Design review of a nanobody against a copper chaperone

The starting design is a nanobody (VHH) modelled against an acidic helix and the adjoining strand of a copper chaperone. All structures and outcomes here come from computation, and none has been measured in the laboratory.

Target sequence: MPTITTLGVPGMTCSHCVSSVTEELEHVEGVERISVELRNGGVSEVTILSHEPLDEAALRAAVTEAGYETETVDVDAEGLATQSKEQHQQREEFYRDGEA

Starting design: EVQLVESGGGVVQPGGSLRLSCAASGFTISDHAMYWYRQAAGIERELIASITSKGRPYYVKSVKGRFTISRDNSENTMYLQMNSLRAEDTGLYYCAKREGPGYYGDIVIVTLEFYWGQGTLVTVSS

Computed backbone of the complex, before any changes:
């Protein structure tokens, strides 16, 4: 189930600002897709799709490296967090923990 | 049309140096982030270095301190200076540029798709 993380990032005014933020965010492990609703003069919304929940500290650090601040973080991972079920109790989803 | 052409690969002994070039055409290199990936036999391509549109470099831990990414905007060319080369650095080196973002009014969509060069081979062996 996908995780959707939405960051509120004030101060982005143009496509270069968007690029700066997304170029840093893409280095965070697990990021699959990034979209940005640019709100010139306000708080832009950065939406990040991932297969697993992302490290919030890494996301905030990436935005800071781009020269911006993260005002809000909203994580919709409810589907992933609630999947503790018997019908899949032998799922090999114990992570491939021997894999590097 | 976007084209990326890598060059500068070759055979070098451990501890040696090589400088790779990525000549870009069809876009202005300074307006975009640029990436170096490498692919060893039997392994998926891995990001090793990138440079943001603002010129800030990023390196994975295995190459940090040994490799330096740079660009020459007047020649529309990106470089990777590789020092202190090791056997595990052997592989096919690609430069890459992300496909242009999609624009829908105020929405900018950043894809994970890349334009790739054809690669330049680096072999580190005695």
């Amino acid at each position: 189930m996908p995780t959707i993380t939405t960051l509120g990032v004030p101060g982005m005014t143009c496509s270069h600002c968007v690029s700066s933020v997304t170029e840093e965010l893409e280095h965070v492990e697990g990021v699959e897709r990034i979209s940005v609703e640019l709100r010139n003069g306000g708080v832009s919304e950065v939406t990040i799709l991932s297969h697993e929940p992302l490290d919030e500290a890494a996301l905030r650090a990436a935005v800071t490296e781009a020269g911006y601040e993260t005002e809000t973080v909203d994580v919709d991972a409810e589907g992933l967090a609630t999947q503790s079920k018997e019908q899949h109790q032998q799922r090999e989803e114990f992570y491939r923990d021997g894999e590097a | 049309e976007v084209q990326l052409v890598e060059s500068g690969g070759g055979v070098v002994q451990p501890g040696g140096s090589l400088r790779l070039s990525c000549a870009a055409s069809g876009f202005t290199i300074s307006d975009h982030a640029m990436y170096w990936y490498r692919q060893a036999a039997g392994i998926e391509r891995e990001l090793i270095a990138s440079i943001t549109s603002k010129g800030r470099p990023y390196y994975v831990k295995s190459v940090k301190g040994r490799f330096t990414i740079s660009r020459d905007n007047s020649e529309n060319t990106m470089y990777l200076q590789m020092n202190s080369l090791r056997a595990e650095d052997t592989g096919l080196y690609y430069c890459a540029k992300r496909e242009g973002p999609g624009y829908y009014g105020d929405i900018v969509i950043v894809t994970l798709e890349f334009y790739w060069g054809q690669g330049t081979l680096v072999t580190v062996s005695s």

Numbering is sequential along each chain and follows no antibody scheme. On the target helix, E23 meets binder A33, T52 and S53, E24 pairs with binder R56, E26 is held by binder Y35 and R98, and H27 touches binder S50 and Y58. CDR3 runs along the strand, where its D106, V108 and V110 make backbone hydrogen bonds to target L38, V36 and I34. Each step mutates the parent sequence, meaning the best design so far.

Step 1. The binder takes T to K at position 52 in CDR2 and R to S at position 98 in CDR3. T52 rests against target E23, and R98 forms a salt bridge with target E26. The computed verdict on this variant is detrimental. It finds no reliable pose. Losing the salt bridge is a plausible cause, though the lysine may contribute.

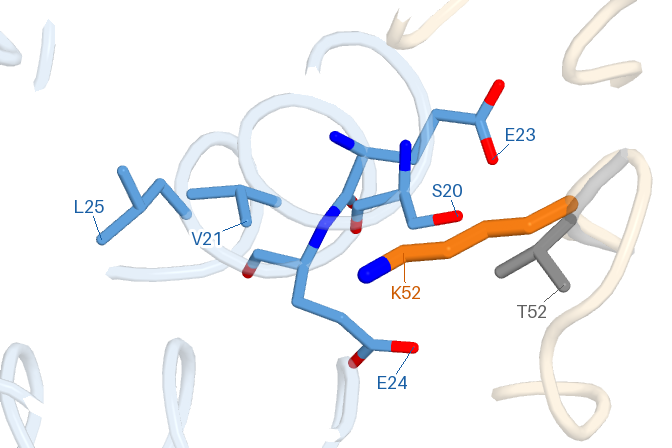
T to K at position 52, overlaid on the earlier pose, with the old side chain gray, the new one orange and target S20, V21, E23, E24 and L25 blue. Throughout, dashed lines are the polar contacts of just the one model drawn; the text goes by what most predictions agree on, which may be fewer bonds.

Step 2. The mutations are Y to F at position 35 in CDR1, S to T at position 53 in CDR2 and I to V at position 109 in CDR3. Y35 and S53 hydrogen-bond to target E26 and E23 respectively, while I109 only grazes target I34 and S35. Together they are expected to lower affinity for the target. The binder's placement becomes uncertain, perhaps because phenylalanine lacks the hydroxyl that bonds to E26.

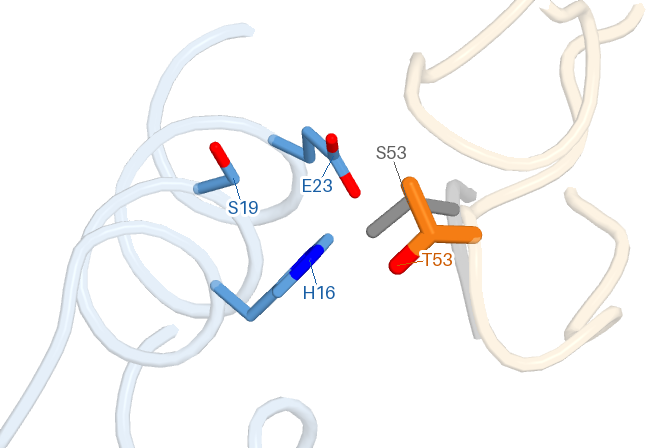
S to T at position 53, overlaid on the earlier pose, near target H16, S19 and E23.

Step 3. This step pairs D to Y at position 31 in CDR1 with Y to A at position 103 in CDR3. D31 has no consistent partner, and Y103 just brushes target S15. Following these mutations, the complex is predicted to be less stable. No dependable pose emerges, and such sparse contacts do not explain why.

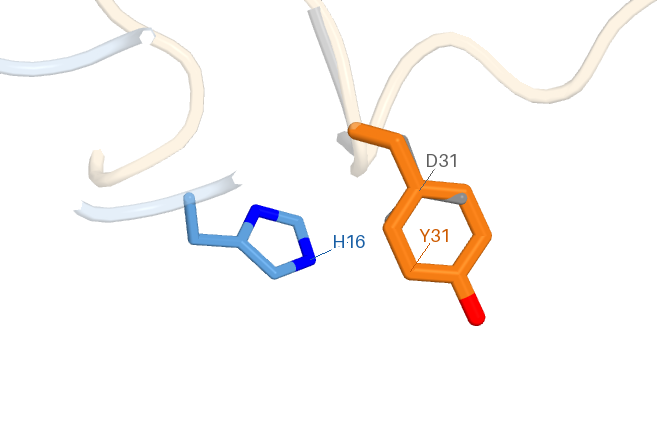
D to Y at position 31, overlaid on the earlier pose, near target H16.

Step 4. A to L at position 33 enlarges a CDR1 side chain that lies against target E23. The variant's predicted engagement with the target remains about steady, so the starting design is still the parent sequence. Leucine reaches target E26 and H27 as well as E23. There appears to be room for it, but the added contact brings no clear gain.

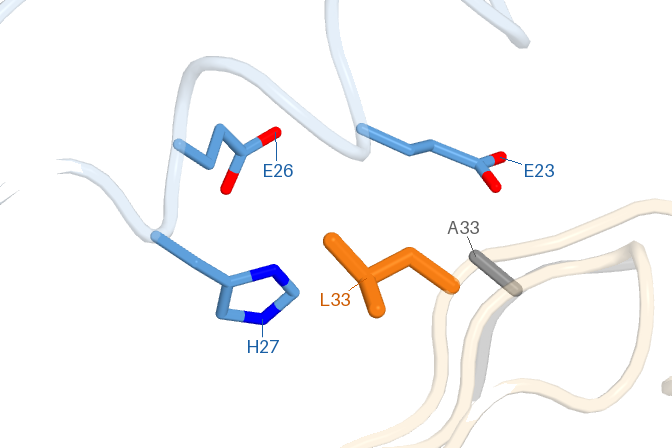
A to L at position 33, with target E23, E26 and H27.

Step 5. The binder takes T to L at position 52 and D to N at position 106. T52 touches target E23, and D106 pairs backbone to backbone with target L38. The computed verdict is beneficial, and the variant becomes the parent sequence. L52 spans target E23 and E24, while N106 keeps the pairing and adds a hydrogen bond to the L38 backbone. Broader packing, the amide's hydrogen-bond donor or less negative charge near an acidic target could each help.

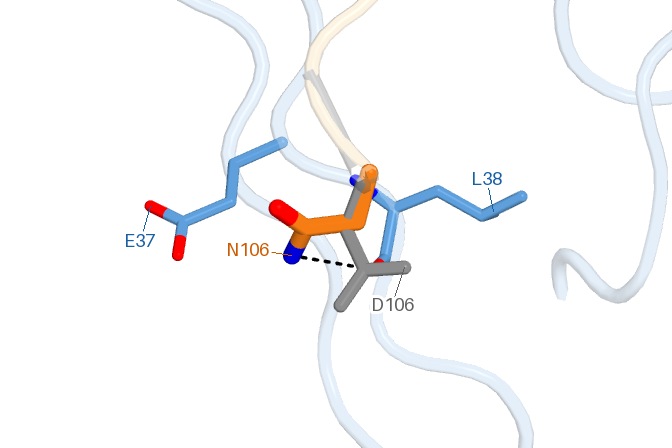
D to N at position 106, with target E37 and L38.

Step 6. The mutations are R to Y at position 56 in CDR2 and V to F at position 110 in CDR3. R56 now forms salt bridges with target E24 and E65, and V110 nestles against target T22 and I34, pairing with the latter's backbone. The combination is expected to lower affinity sharply. No credible pose remains. Tyrosine cannot supply the charge, and phenylalanine may be too bulky between helix and strand.

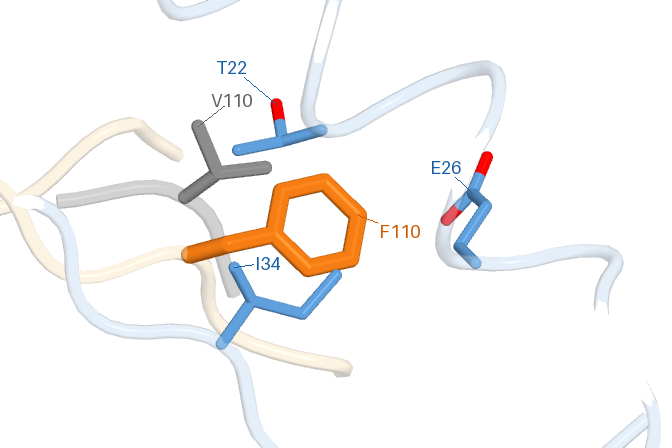
V to F at position 110, with target T22, E26 and I34.

Step 7. R to Y at position 56 comes this time with I to V at position 107 in CDR3. R56 bridges target E24 and E65, and I107 leans on target E37. Following these mutations, the modelled complex is less stable. The binder shifts, and Y56 has no lasting contact, while V107 still meets E37. That points to the lost salt bridges, although neither mutation is tested alone.

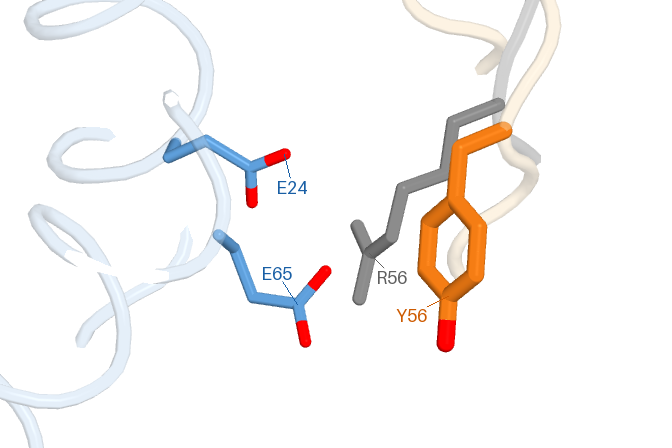
R to Y at position 56, with target E24 and E65.

Step 8. This step combines Y to T at position 58 in CDR2 with N to F at position 106. Y58 lies against target H27, and N106 hydrogen-bonds to the backbone of target L38. Predicted engagement fades severely. The variant cannot be placed with confidence. Threonine may be too short to cover H27, and the phenylalanine side chain adds bulk with no hydrogen bond to offer.

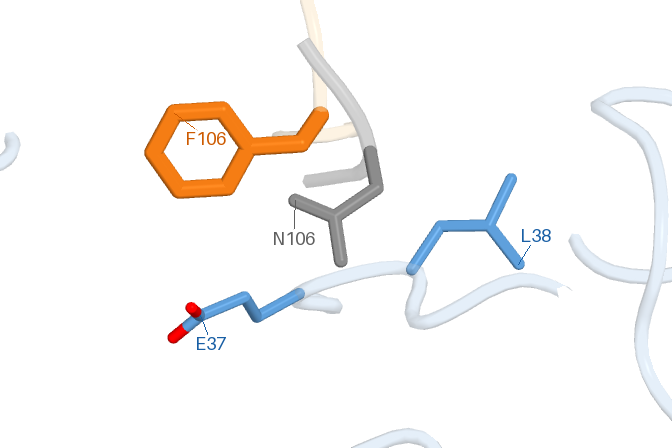
N to F at position 106, with target E37 and L38.

Step 9. N to S at position 106 shortens the residue that holds target L38 through both backbone and side chain. The computed verdict is beneficial, and S106 enters the parent sequence. Only the backbone pairing remains at this position. Farther along, binder T111 gains contact with target R33 and I34 and a hydrogen bond to the I34 backbone, while binder L112 leaves target E32. The smaller residue may let CDR3 settle differently along the strand.

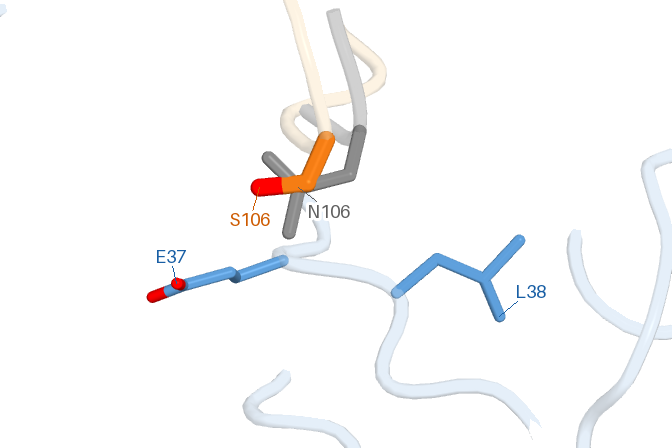
N to S at position 106, with target E37 and L38.

Step 10. Y to D at position 35 replaces the tyrosine that both rests on target E26 and hydrogen-bonds to it. This mutation is expected to lower affinity greatly. No reliable pose is found. Aspartate gives up the ring and its reach, and its charge probably repels E26.

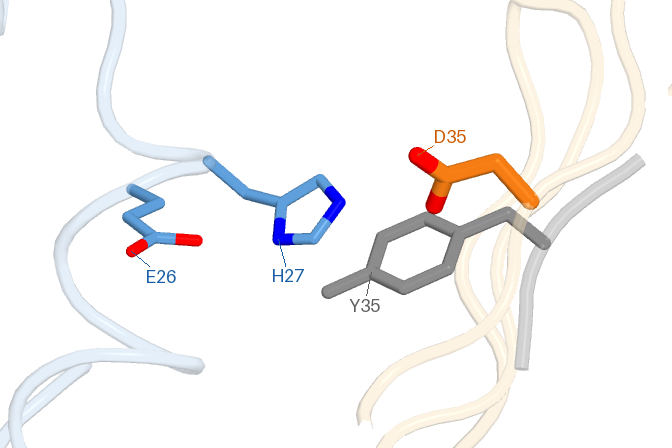
Y to D at position 35, with target E26 and H27.

Step 11. The binder takes A to K at position 33 and S to H at position 53. Both old residues hydrogen-bond to target E23, A33 through its backbone and S53 through backbone and hydroxyl. Following these mutations, the complex is predicted to be far less stable. Its arrangement is unresolved. The larger side chains may crowd E23, outweighing any attraction from the lysine.

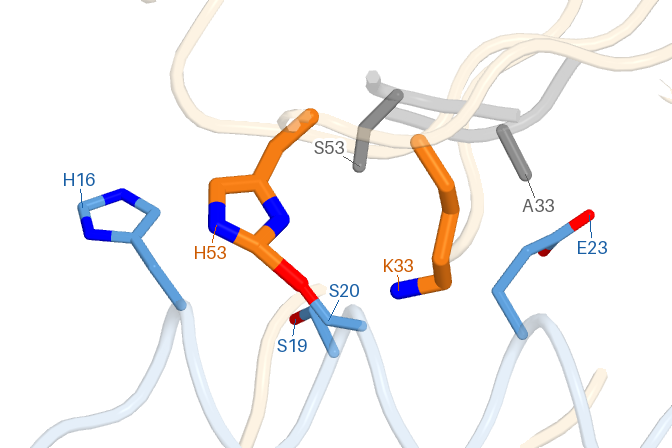
A to K at position 33 and S to H at position 53, with target H16, S19, S20 and E23.

Step 12. The mutations are Y to I at position 35, S to I at position 50 in CDR2 and I to V at position 107. Y35 and S50 hydrogen-bond to target E26 and H27 respectively, and I107 touches target E37. The variant's modelled engagement falls steeply. It has no dependable pose, plausibly because isoleucine can replace neither hydroxyl facing the helix.

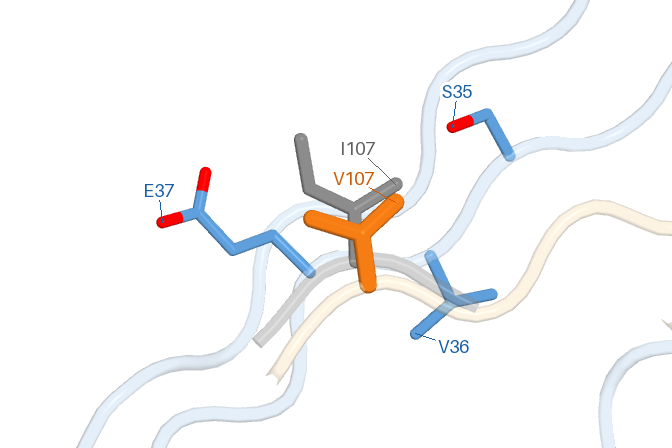
I to V at position 107, with target S35, V36 and E37.

Step 13. A to L at position 33 is joined by T to R at position 111 in CDR3. A33 touches and hydrogen-bonds to target E23, while T111 contacts target R33 and I34. The computed verdict is beneficial, and both mutations carry forward. The pose moves: L33 meets target E23 and H27, binder L52 gains target H27, and binder L112 gains target R33. R111 only skims target R96 and D97. Since L33 alone makes little difference in step 4, the gain may depend on R111 or on the combination reseating the binder.

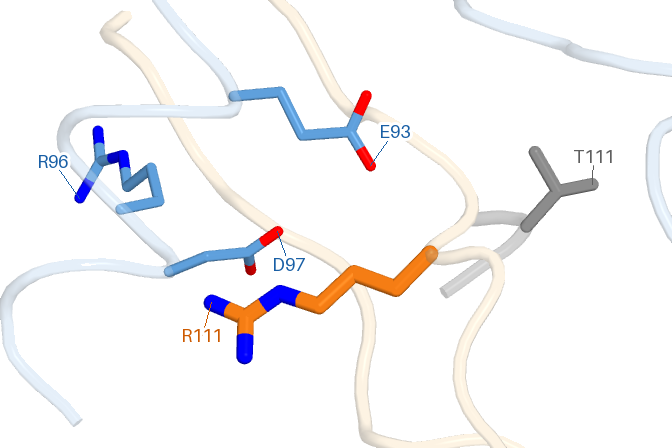
T to R at position 111, with the earlier binder overlaid on the variant's pose, near target E93, R96 and D97.

Step 14. V to H at position 110 alters the residue seated against target T22 and I34. This mutation is expected to lower affinity substantially. H110 still touches T22 but loses both the packing and the backbone bond with I34, while binder Y35 gains packing against target E26. Together with step 6, this suggests that the site suits a compact aliphatic side chain better than a ring.

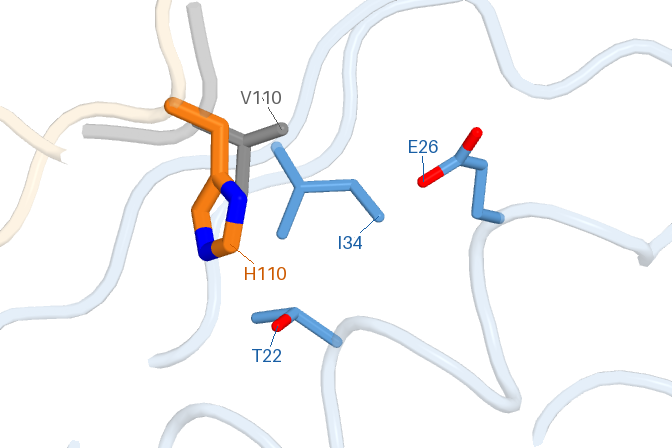
V to H at position 110, with target T22, E26 and I34.

Step 15. This step pairs S to T at position 53 with P to A at position 101 in CDR3. S53 hydrogen-bonds to target E23, and P101 has no regular target contact. Following these mutations, the modelled complex is much less stable. T53 preserves the bonds to E23, the pose shifts, and binder Y35 gains packing against target E26. These contacts do not explain the loss, though proline may be supporting the shape of CDR3.

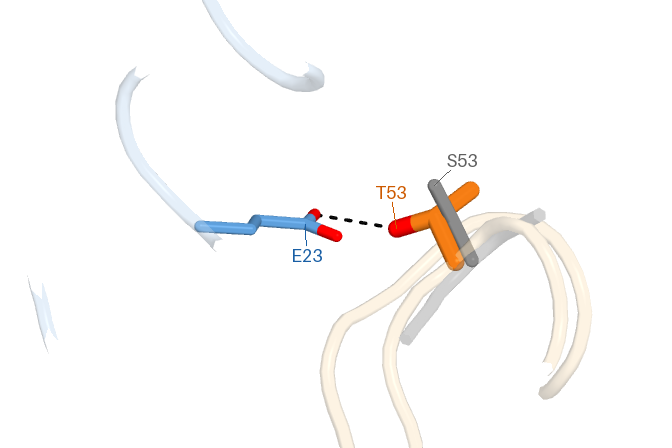
S to T at position 53, with target E23.

Step 16. The mutations are S to T at position 53, G to D at position 100 in CDR3 and S to N at position 106. S53 bonds to target E23, G100 has no steady partner, and S106 pairs with the backbone of target L38. Predicted engagement intensifies, and all three join the parent sequence. T53 keeps its hold on E23, D100 makes no persistent contact, and N106 restores the extra bond to L38. That bond may help here, but serine is preferred in step 9, so no single mutation can take the credit.

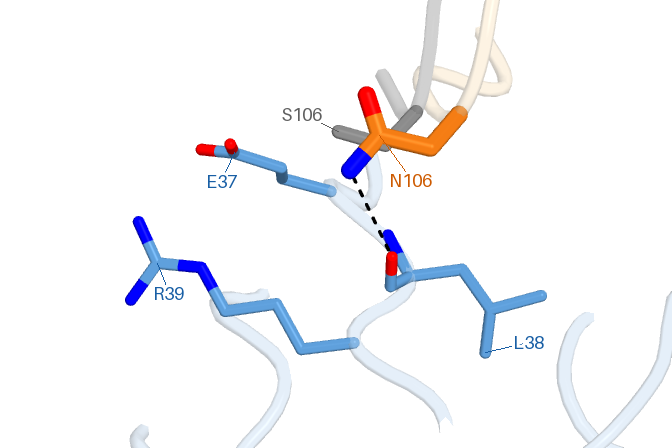
S to N at position 106, with target E37, L38 and R39.

Step 17. L to N at position 112 changes a CDR3 residue lying against target R33. The computed verdict is beneficial, and N112 is kept. It touches the same arginine, so the contacts leave the gain unexplained. A polar amide may suit this charged surface better than leucine does.

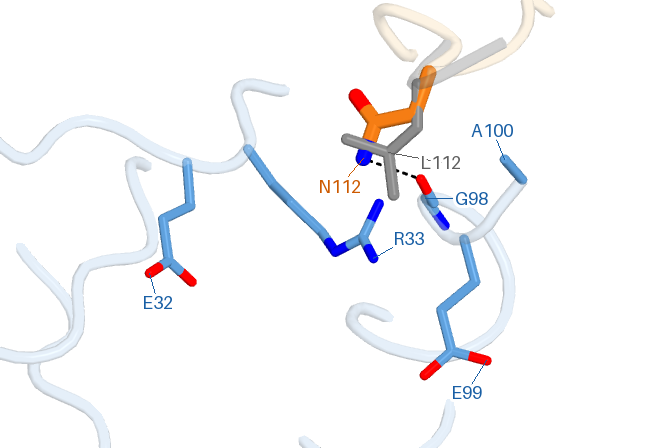
L to N at position 112, with target E32, R33, G98, E99 and A100.

Step 18. The binder takes Y to L at position 58 and E to I at position 113 in CDR3. Y58 rests on target H27, and E113 has no consistent partner. The pair is expected to lower affinity markedly, leaving the parent sequence unchanged. L58 still meets H27, but the binder shifts. Its R98 gains packing on target E26 as its L33 and Y35 lose theirs, and its V110 no longer rests against target I34. The aromatic ring may help orient the whole binder, though an effect of I113 cannot be excluded.

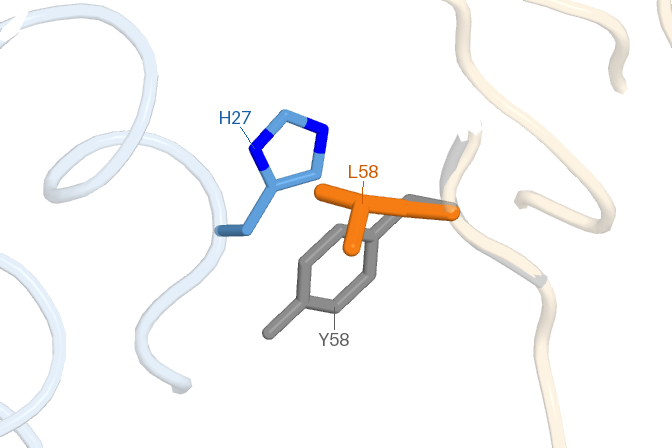
Y to L at position 58, with the earlier binder overlaid on the variant's pose, near target H27.

The best design is the one from step 17, which has a confidently modelled interface and is predicted to bind far better than the start. Its mutated residues are L33, L52, T53, D100, N106, R111 and N112.

Final design: EVQLVESGGGVVQPGGSLRLSCAASGFTISDHLMYWYRQAAGIERELIASILTKGRPYYVKSVKGRFTISRDNSENTMYLQMNSLRAEDTGLYYCAKREDPGYYGNIVIVRNEFYWGQGTLVTVSS

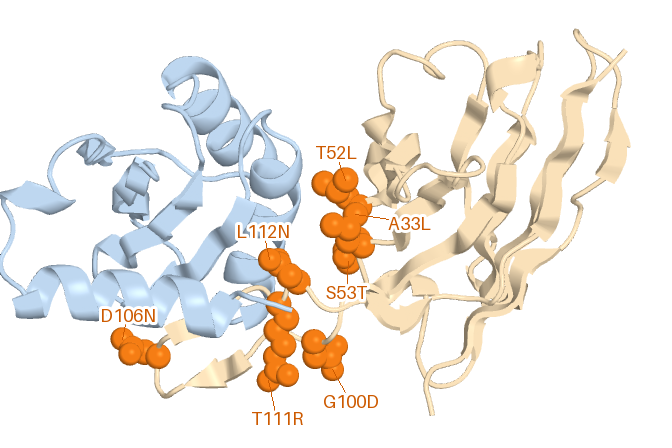
The whole final complex, with the target pale blue, the binder pale orange and side chains that differ from the start as orange spheres.

Against the target helix, the predictions favor positive charges and hydroxyl groups, supported by packing. Binder K54 and R56 form salt bridges with target E24 and E65, and binder R98 forms one with target E26. Binder Y35, S50 and a serine or threonine at position 53 hydrogen-bond to target E26, H27 and E23 respectively. Leucines at binder positions 33 and 52 cover the helix face, and Y58 lies against target H27.

Along the strand, the predictions favor unbroken backbone pairing from binder positions 106, 108 and 110 to target L38, V36 and I34. This goes with a small, neutral polar residue at 106, isoleucine at 107 against target E37, and valines at 108 and 110 against target V18 and T22. Asparagine is preferred over leucine at 112.

The clearest things to avoid, each predicted from a single mutation, are aspartate at binder position 35 and histidine at 110. Combined mutations argue less directly against removing the arginines at 56 and 98, the hydroxyls at 35 and 50, the ring at 58 or the proline at 101, and against lysine at 33 or bulky rings at 53, 106 and 110.